Client: The target is the NIPSNAP protein from Paraburkholderia: MFYELRTYICTPGRLHAVAERFEHPVLGIFHELGIQTIGFWTTEADSKSELIYLLKWNSEAERAEKMGAFLKDPRWLEAKLSSERDGPIVESFSAKTLTPTTFSALR

The starting nanobody, numbered sequentially, is: QVQLVESGGGLVQSGDSLRLSCTASGRLSGDILVGWYRQAPGKRRELVADIVSEDITVYADSVKGRFTISRDNTKDTVYLQMNSLKPEDTAVYYCNAEYGPSYGHYWGKGTQVTVSS

This is the structural model for those sequences.
């Protein structure tokens, strides 16, 4: 069991487009696949917009299977095409695998 | 870290064909979303085609029926076959790869396609 913190660095001015794509259809697809979402956050500072979210995984095998299924979902592929009609809305993203400490309330 | 290198661009006549290649410096293994984008002068970059596997592809309406995206994992390469080219297809073509968790988003430097009437 581990957590994954994912950070999307948004194209300037496109944070709302990224958030909208997560709200529809991505969260619905995550729910159908059984992907455990802990939370979603945004931050805007120094002309930098980020969408950050935390996932919980029971195993690496679960992550690989479910993220693979997500990438193949026709609803995701159509949403990507539609949202990026005027160019990409995400400049880059990164991910960190996190292990809770013994004192963390979130375990 | 992955580097993507596009090739195959050039100057062609309306109605001609070109085949673009996007070669990755690292392995294109697993479920990886690879796409072609294009940017014409004075316009925003637009998504042209995406591929996850040979059977899972998406195309912009403007290129459906004319362009075909494909991949050869033995060469870590994604292709864009562009048939029946029009002057409106003139652009810099970029490839982009989205790897699974921990690998991120990667862009190539682009290859110029110019279609004269």
């Amino acid at each position: 069991m581990f957590y994954e913190l994912r950070t999307y660095i948004c194209t300037p001015g496109r944070l709302h487009a990224v958030a909208e794509r997560f709200e529809h259809p991505v969260l619905g697809i995550f729910h159908e696949l059984g992907i455990q979402t802990i939370g979603f956050w945004t931050t805007e500072a120094d002309s930098k917009s980020e969408l950050i979210y935390l996932l919980k995984w029971n195993s690496e095998a679960e992550r690989a299977e479910k993220m693979g299924a997500f990438l193949k979902d026709p609803r995701w592929l159509e949403a990507k095409l539609s949202s990026e009609r005027d160019g990409p809305i995400v400049e880059s993203f990164s991910a960190k695998t996190l292990t809770p400490t013994t004192f963390s309330a979130l375990r | 870290q992955v580097q993507l290198v596009e090739s195959g661009g050039g100057l062609v006549q309306s109605g001609d064909s070109l085949r673009l290649s996007c070669t990755a410096s690292g392995r294109l293994s697993g479920d990886i979303l690879v796409g072609w984008y294009r940017q014409a002068p004075g316009k925003r970059r637009e998504l042209v085609a995406d591929i996850v596997s040979e059977d899972i592809t998406v195309y912009a309406d403007s290129v459906k029926g004319r362009f075909t995206i494909s991949r050869d994992n033995t060469k870590d390469t994604v292709y864009l076959q562009m048939n029946s080219l029009k002057p409106e297809d003139t652009a810099v073509y970029y490839c982009n790869a989205e790897y699974g968790p921990s690998y991120g988003h990667y862009w190539g430097k682009g290859t110029q396609v110019t279609v004269s009437s």

Consultant: Nothing here is measured; all structures and binding effects are computed predictions.

Client: Does changing the binder's leucine 33 to isoleucine and aspartate 50 to serine leave affinity intact?

Consultant: No, predicted affinity drops. Leu33 in CDR1 rests against target Leu77 and Lys80, and Asp50 in CDR2 forms a salt bridge with that lysine. The variant has no reliable pose. Losing the charge may matter, but either edit could be responsible.

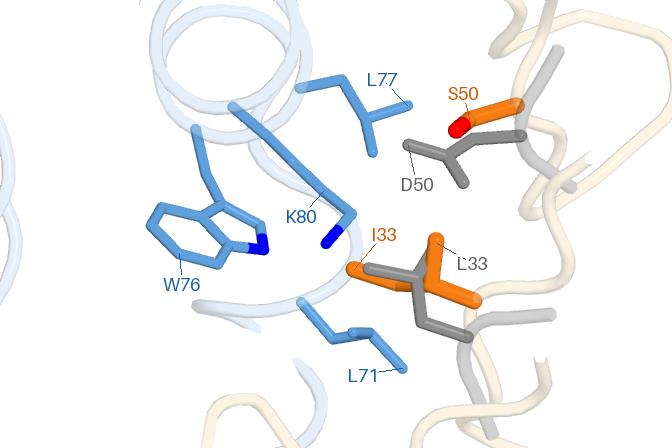
Edits at 33 and 50 near target Leu77 and Lys80, with old side chains gray, new ones orange and target residues blue. The close-ups each come from a single predicted structure, whose polar contacts are dashed; some don't hold up in repeat predictions, and the text doesn't count them.

Client: What is aspartate 31 to serine likely to do?

Consultant: Likely diminish binding. This CDR1 aspartate touches target Gly68 and pairs with Lys72. Serine cannot make that salt bridge, which may be why its placement is uncertain.

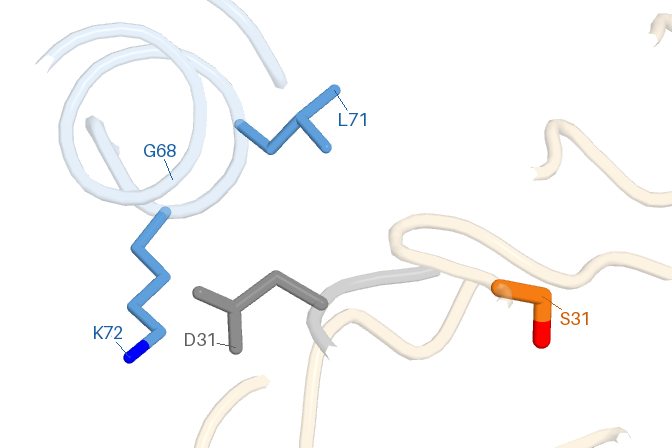
Serine 31, overlaid on the earlier pose, near target Gly68 and Lys72.

Client: Do aspartate 31 to leucine, isoleucine 56 to leucine and valine 58 to proline leave binding unchanged?

Consultant: No, predicted binding falls sharply. In CDR2, Ile56 contacts target Lys72, and Val58 contacts Leu77 and Leu81. No dependable pose emerges. Proline could distort the backbone, though position 31 also loses its charge.

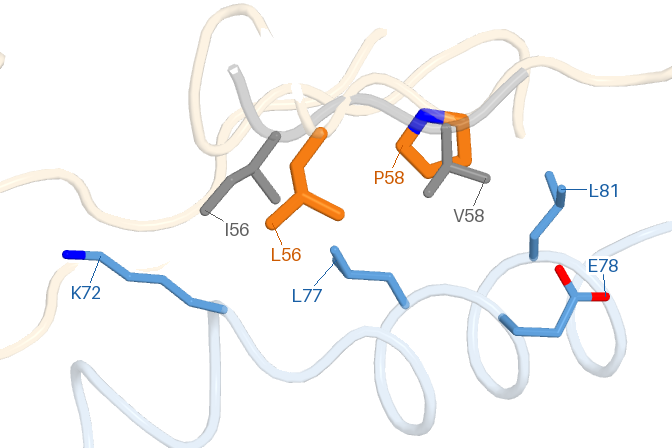
Leucine 56 and proline 58 near target Lys72, Leu77 and Leu81.

Client: Would histidine 105 to methionine be worth keeping?

Consultant: Yes, predicted binding improves greatly, so this becomes the working design. His105 in CDR3 lies against target Val90 and Phe93; methionine keeps those contacts and adds Ser92. A flexible, nonpolar chain probably fits this strand better. Binder Val52 also gains target Leu71.

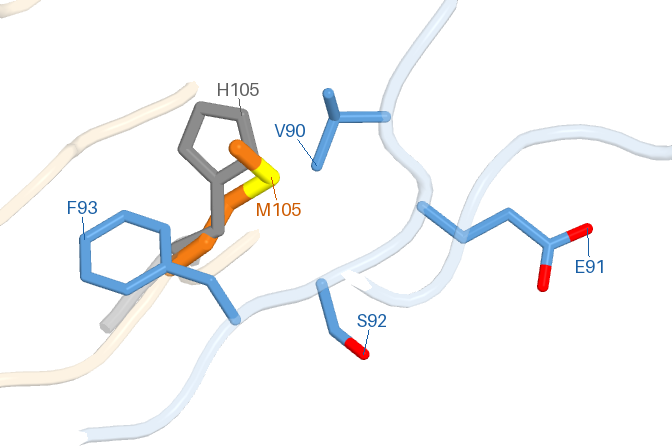
Methionine 105 near target Val90, Ser92 and Phe93.

Client: True or false: with leucine 33 to phenylalanine, valine 52 to isoleucine and serine 53 to glycine, it binds less well than the working design.

Consultant: True, far less well in the prediction. Leu33 touches target Lys80, Val52 touches Leu71 and Leu77, and Ser53 has no lasting contact. The variant's pose is unresolved; larger side chains may crowd the helix, or glycine may loosen CDR2.

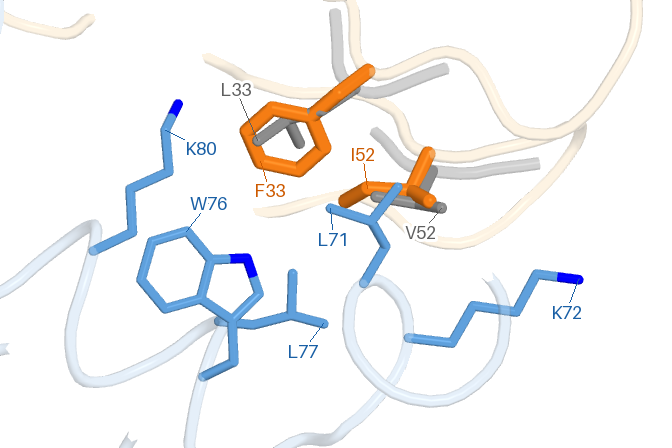
Phenylalanine 33 and isoleucine 52 near target Leu71, Leu77 and Lys80.

Client: Does tyrosine 99 to leucine leave affinity intact?

Consultant: Yes, predicted affinity holds. Neither side chain at this CDR3 position steadily touches the target. Tyr99 stays.

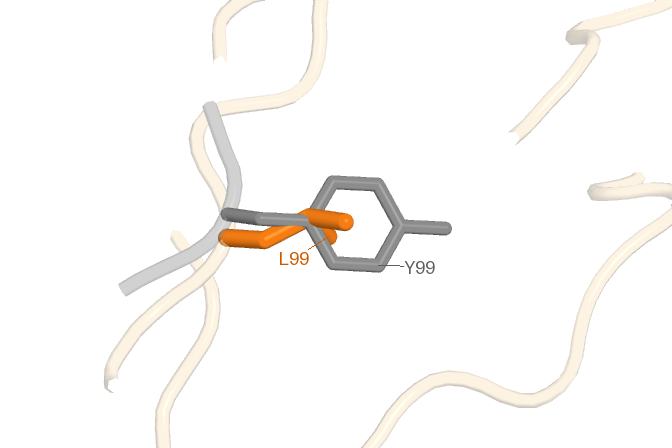
Leucine 99, with no target residue close enough to draw.

Client: What is aspartate 50 to glutamate likely to do?

Consultant: Likely weaken binding. The salt bridge to target Lys80 survives, and binder Glu98 adds another, but position 50 no longer packs against the lysine. Fit seems to matter alongside charge.

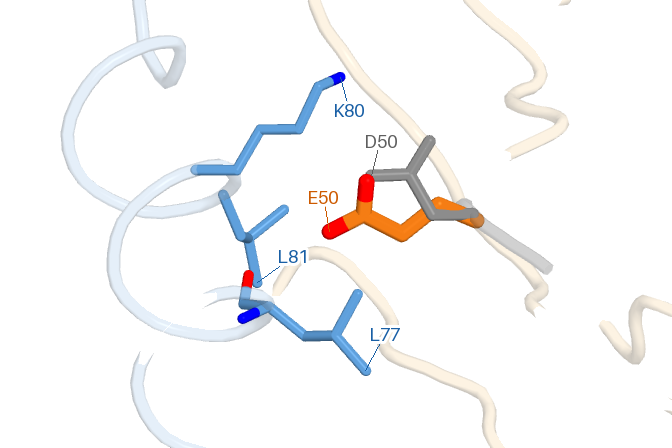
Glutamate 50 near target Lys80.

Client: Does methionine 105 to asparagine leave binding unchanged?

Consultant: No, predicted binding goes down steeply. Methionine covers target Val90, Ser92 and Phe93, whereas asparagine only grazes Glu91 and Phe93. A short, polar chain seems poorly suited to this hydrophobic patch.

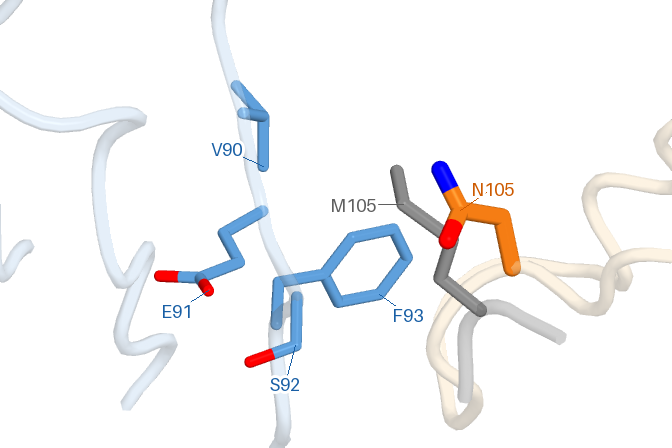
Asparagine 105 near target Val90, Glu91 and Phe93.

Client: Would aspartate 50 to glycine with tyrosine 103 to tryptophan be worth keeping?

Consultant: No, modelled binding declines. Glycine gives up target Lys80, and tryptophan in CDR3 loses tyrosine's contact with Ala95. Binder Glu98 pairs with Lys80 and Pro101 gains a backbone hydrogen bond to target Arg6, apparently without compensating.

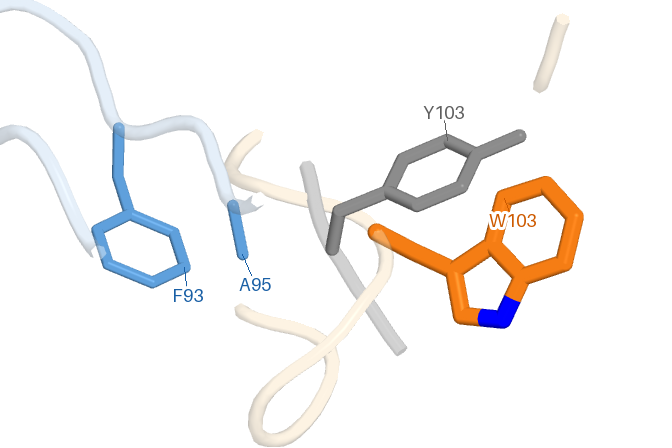
Tryptophan 103 near target Phe93 and Ala95.

Client: True or false: with tyrosine 103 to phenylalanine, it binds less well.

Consultant: False; it is predicted to bind about as well. The contact with target Ala95 disappears, suggesting that it and the hydroxyl contribute little in this design. Tyr103 stays.

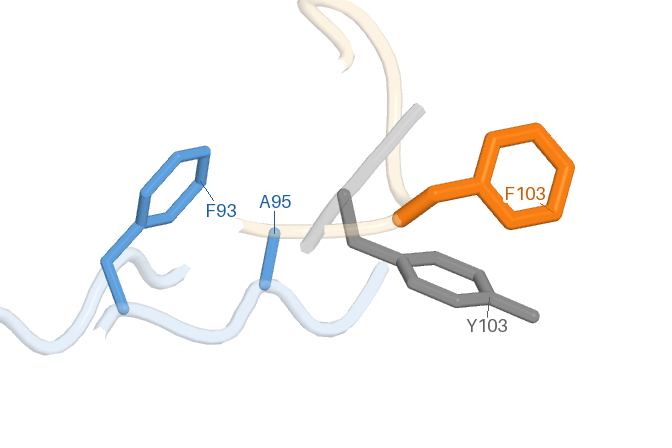
Phenylalanine 103 near target Phe93 and Ala95.

Client: Do leucine 33 to aspartate and tyrosine 103 to glutamine leave affinity intact?

Consultant: No, computed affinity drops. Asp33 adds a salt bridge to target Lys80, but binder Tyr37 loses its hydrogen bond to that lysine, and Gln103 leaves target Ala95. The new charge may merely displace an existing partner, though the edits cannot be separated.

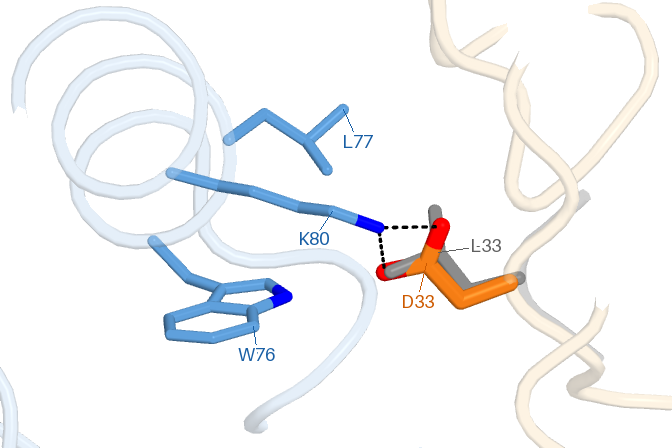
Aspartate 33 near target Trp76, Leu77 and Lys80.

Client: What is glycine 100 to methionine likely to do?

Consultant: Likely little. Glycine in CDR3 has no stable contact, while methionine reaches target Met67 and Leu71. That extra packing brings no predicted gain, so the edit is left out.

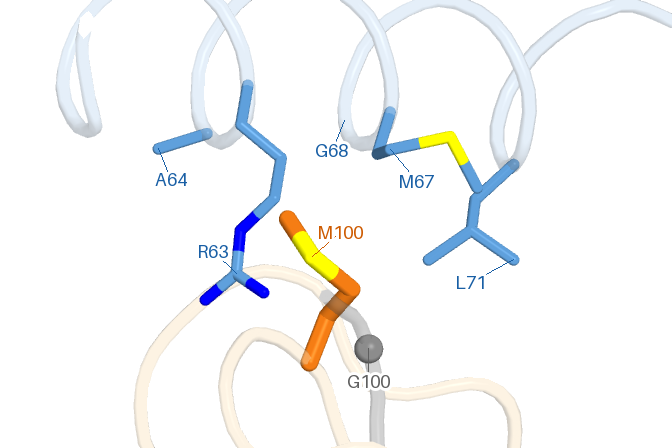
Methionine 100 near target Met67 and Leu71.

Client: Do glutamate 98 to tryptophan and glycine 100 to phenylalanine leave binding unchanged?

Consultant: No, predicted binding goes up, and both join the working design. Neither original CDR3 residue holds a steady contact. Now Trp98 meets target Val90 and Phe93, and Phe100 meets Leu71. The rings plausibly bury hydrophobic surface, though their separate shares are unknown.

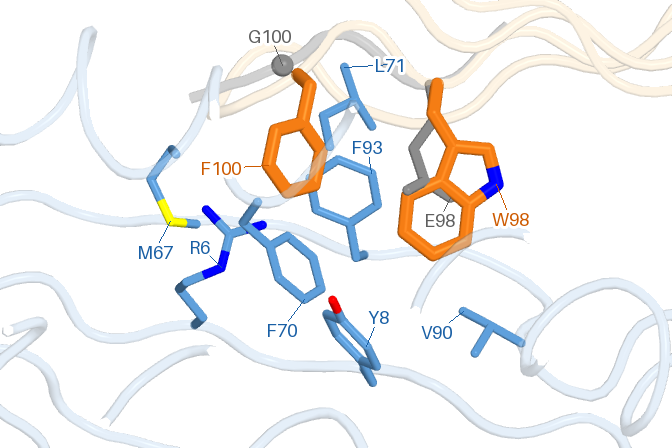
Tryptophan 98 and phenylalanine 100 near target Leu71, Val90 and Phe93.

Client: Would serine 29 to aspartate with glycine 104 to isoleucine be worth keeping?

Consultant: Yes, predicted binding improves, and both carry forward. Their own contacts don't explain it: position 29 in CDR1 stays clear of the target, and 104 still just brushes Phe93. CDR3 may settle differently, since Trp98 trades target Val90 for Trp76, Phe100 gains a backbone hydrogen bond to Arg63, and Tyr103 reaches Arg6. Binder Asp31 loses its salt bridge with target Lys72.

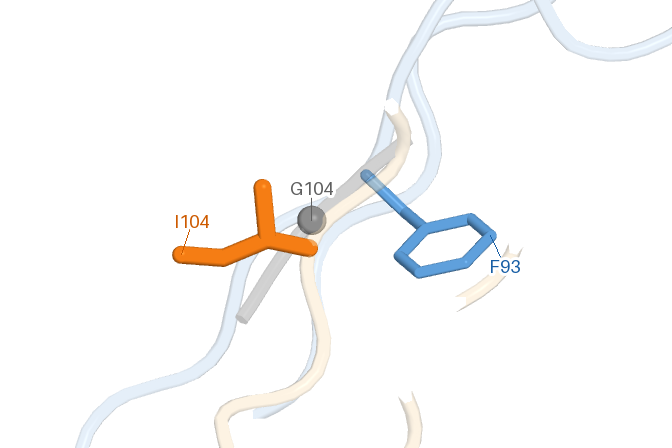
Isoleucine 104 near target Phe93.

Client: True or false: with aspartate 50 to glycine alone, it binds less well.

Consultant: True, and the predicted loss is large. The salt bridge and packing with target Lys80 vanish, and binder Trp98 shifts away from that lysine toward target Tyr8 and Val90. This isolated edit suggests Asp50 is an anchor.

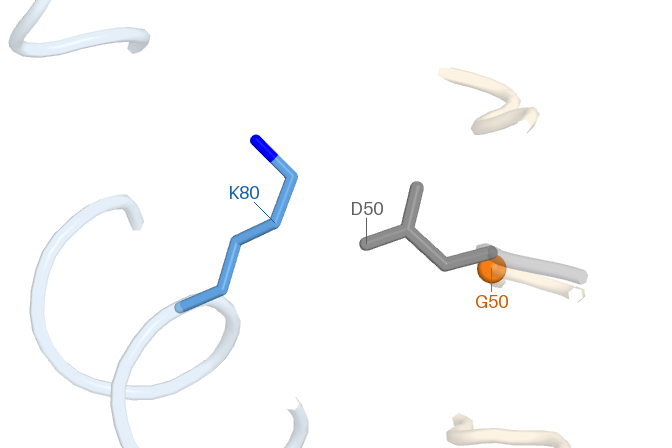
Glycine 50 near target Lys80.

Client: Do aspartate 31 to asparagine, glutamate 54 to aspartate and isoleucine 56 to threonine leave affinity intact?

Consultant: Predicted affinity actually increases, and all enter the working design. Asn31 keeps aspartate's contact with target Leu71 and adds a hydrogen bond to the backbone of Ala64. In CDR2, Asp54 reaches target Lys72, which glutamate did not, while position 56 moves from Lys72 to Leu77. With its salt bridge already gone, position 31 may no longer need a charge, but the credit is shared.

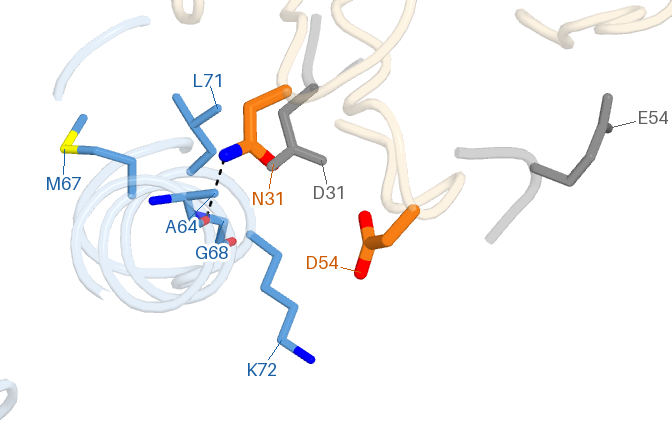
Asparagine 31 and aspartate 54 near target Ala64, Leu71 and Lys72.

Client: What are tryptophan 98 to valine and tyrosine 103 to valine likely to do?

Consultant: Likely diminish binding greatly. Trp98 lies against target Trp76, Lys80 and Phe93. Tyr103 by now spans target Arg6, Tyr8 and Phe93 through Ala95, hydrogen bonding to Tyr8 and Tyr53. Val98 makes no lasting contact and Val103 keeps only Phe93; valine is probably too small here.

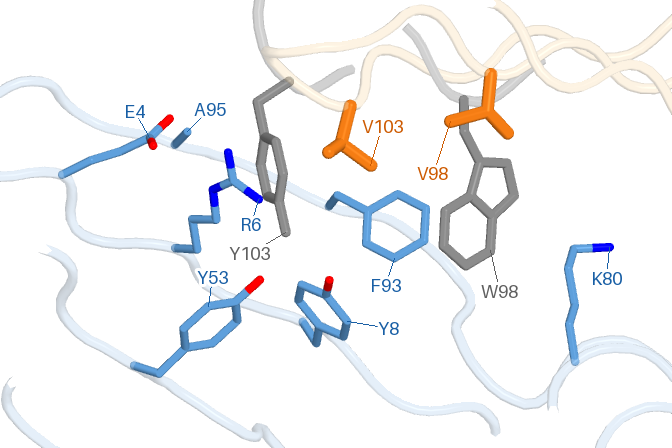
Valines 98 and 103 near target Tyr8, Tyr53, Lys80 and Phe93.

Client: Do phenylalanine 100 to arginine and proline 101 to methionine leave binding unchanged?

Consultant: No, predicted binding drops heavily. Phe100 sits on target Met67 and Leu71, with its backbone bonded to Arg63; arginine merely skims Ala64. Position 101 swaps a faint contact with target Arg63 for one with Glu60, and binder Tyr103 loses its hydrogen bond to target Tyr53. Charge may suit this nonpolar patch poorly, and removing proline may loosen the loop.

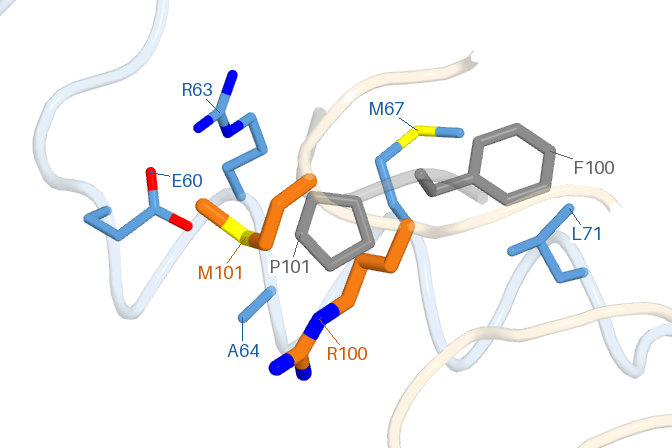
Arginine 100 and methionine 101 near target Glu60, Ala64, Met67 and Leu71.

Client: Which design comes out best?

Consultant: The working design from the step introducing Asn31, Asp54 and Thr56, which also carries Asp29, Trp98, Phe100, Ile104 and Met105. It is predicted to bind far better than the start, with a confidently modelled interface: QVQLVESGGGLVQSGDSLRLSCTASGRLDGNILVGWYRQAPGKRRELVADIVSDDTTVYADSVKGRFTISRDNTKDTVYLQMNSLKPEDTAVYYCNAWYFPSYIMYWGKGTQVTVSS

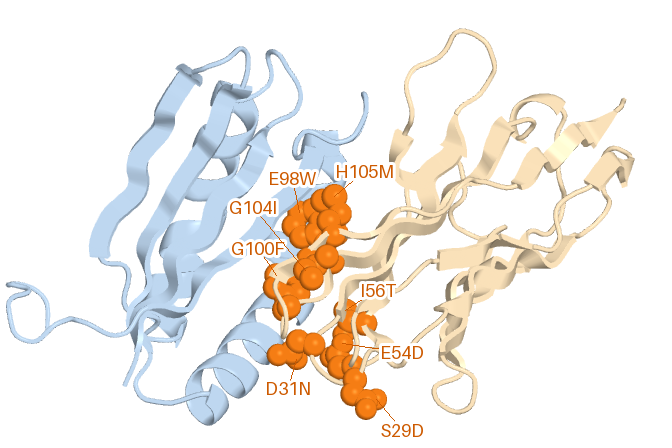
The final complex, target pale blue and binder pale orange, with changed side chains as orange spheres.

Client: What does this target want from a binder?

Consultant: The predictions most clearly favor aspartate at binder position 50, facing target Lys80, and a long nonpolar chain at 105, over Val90 and Phe93. With edits made in groups, they also favor aromatics in CDR3: Trp98 against target Trp76 and Phe93, Phe100 against Met67 and Leu71, and Tyr103 reaching Tyr8 and Tyr53.

Along the target's helices, they favor the binder's modest hydrophobic Leu33, Val52 and Val58, with polar Asn31, Asp54 and Thr56 alongside. The unedited framework supplies Tyr37, hydrogen bonded to target Lys80 and Glu84, and Arg45 and Trp107 against Pro88.

They disfavor removing or lengthening the acid at 50, a short polar residue at 105, and combinations that shrink the CDR3 aromatics or put a charge at 33 or 100. An added contact alone does not guarantee better predicted binding.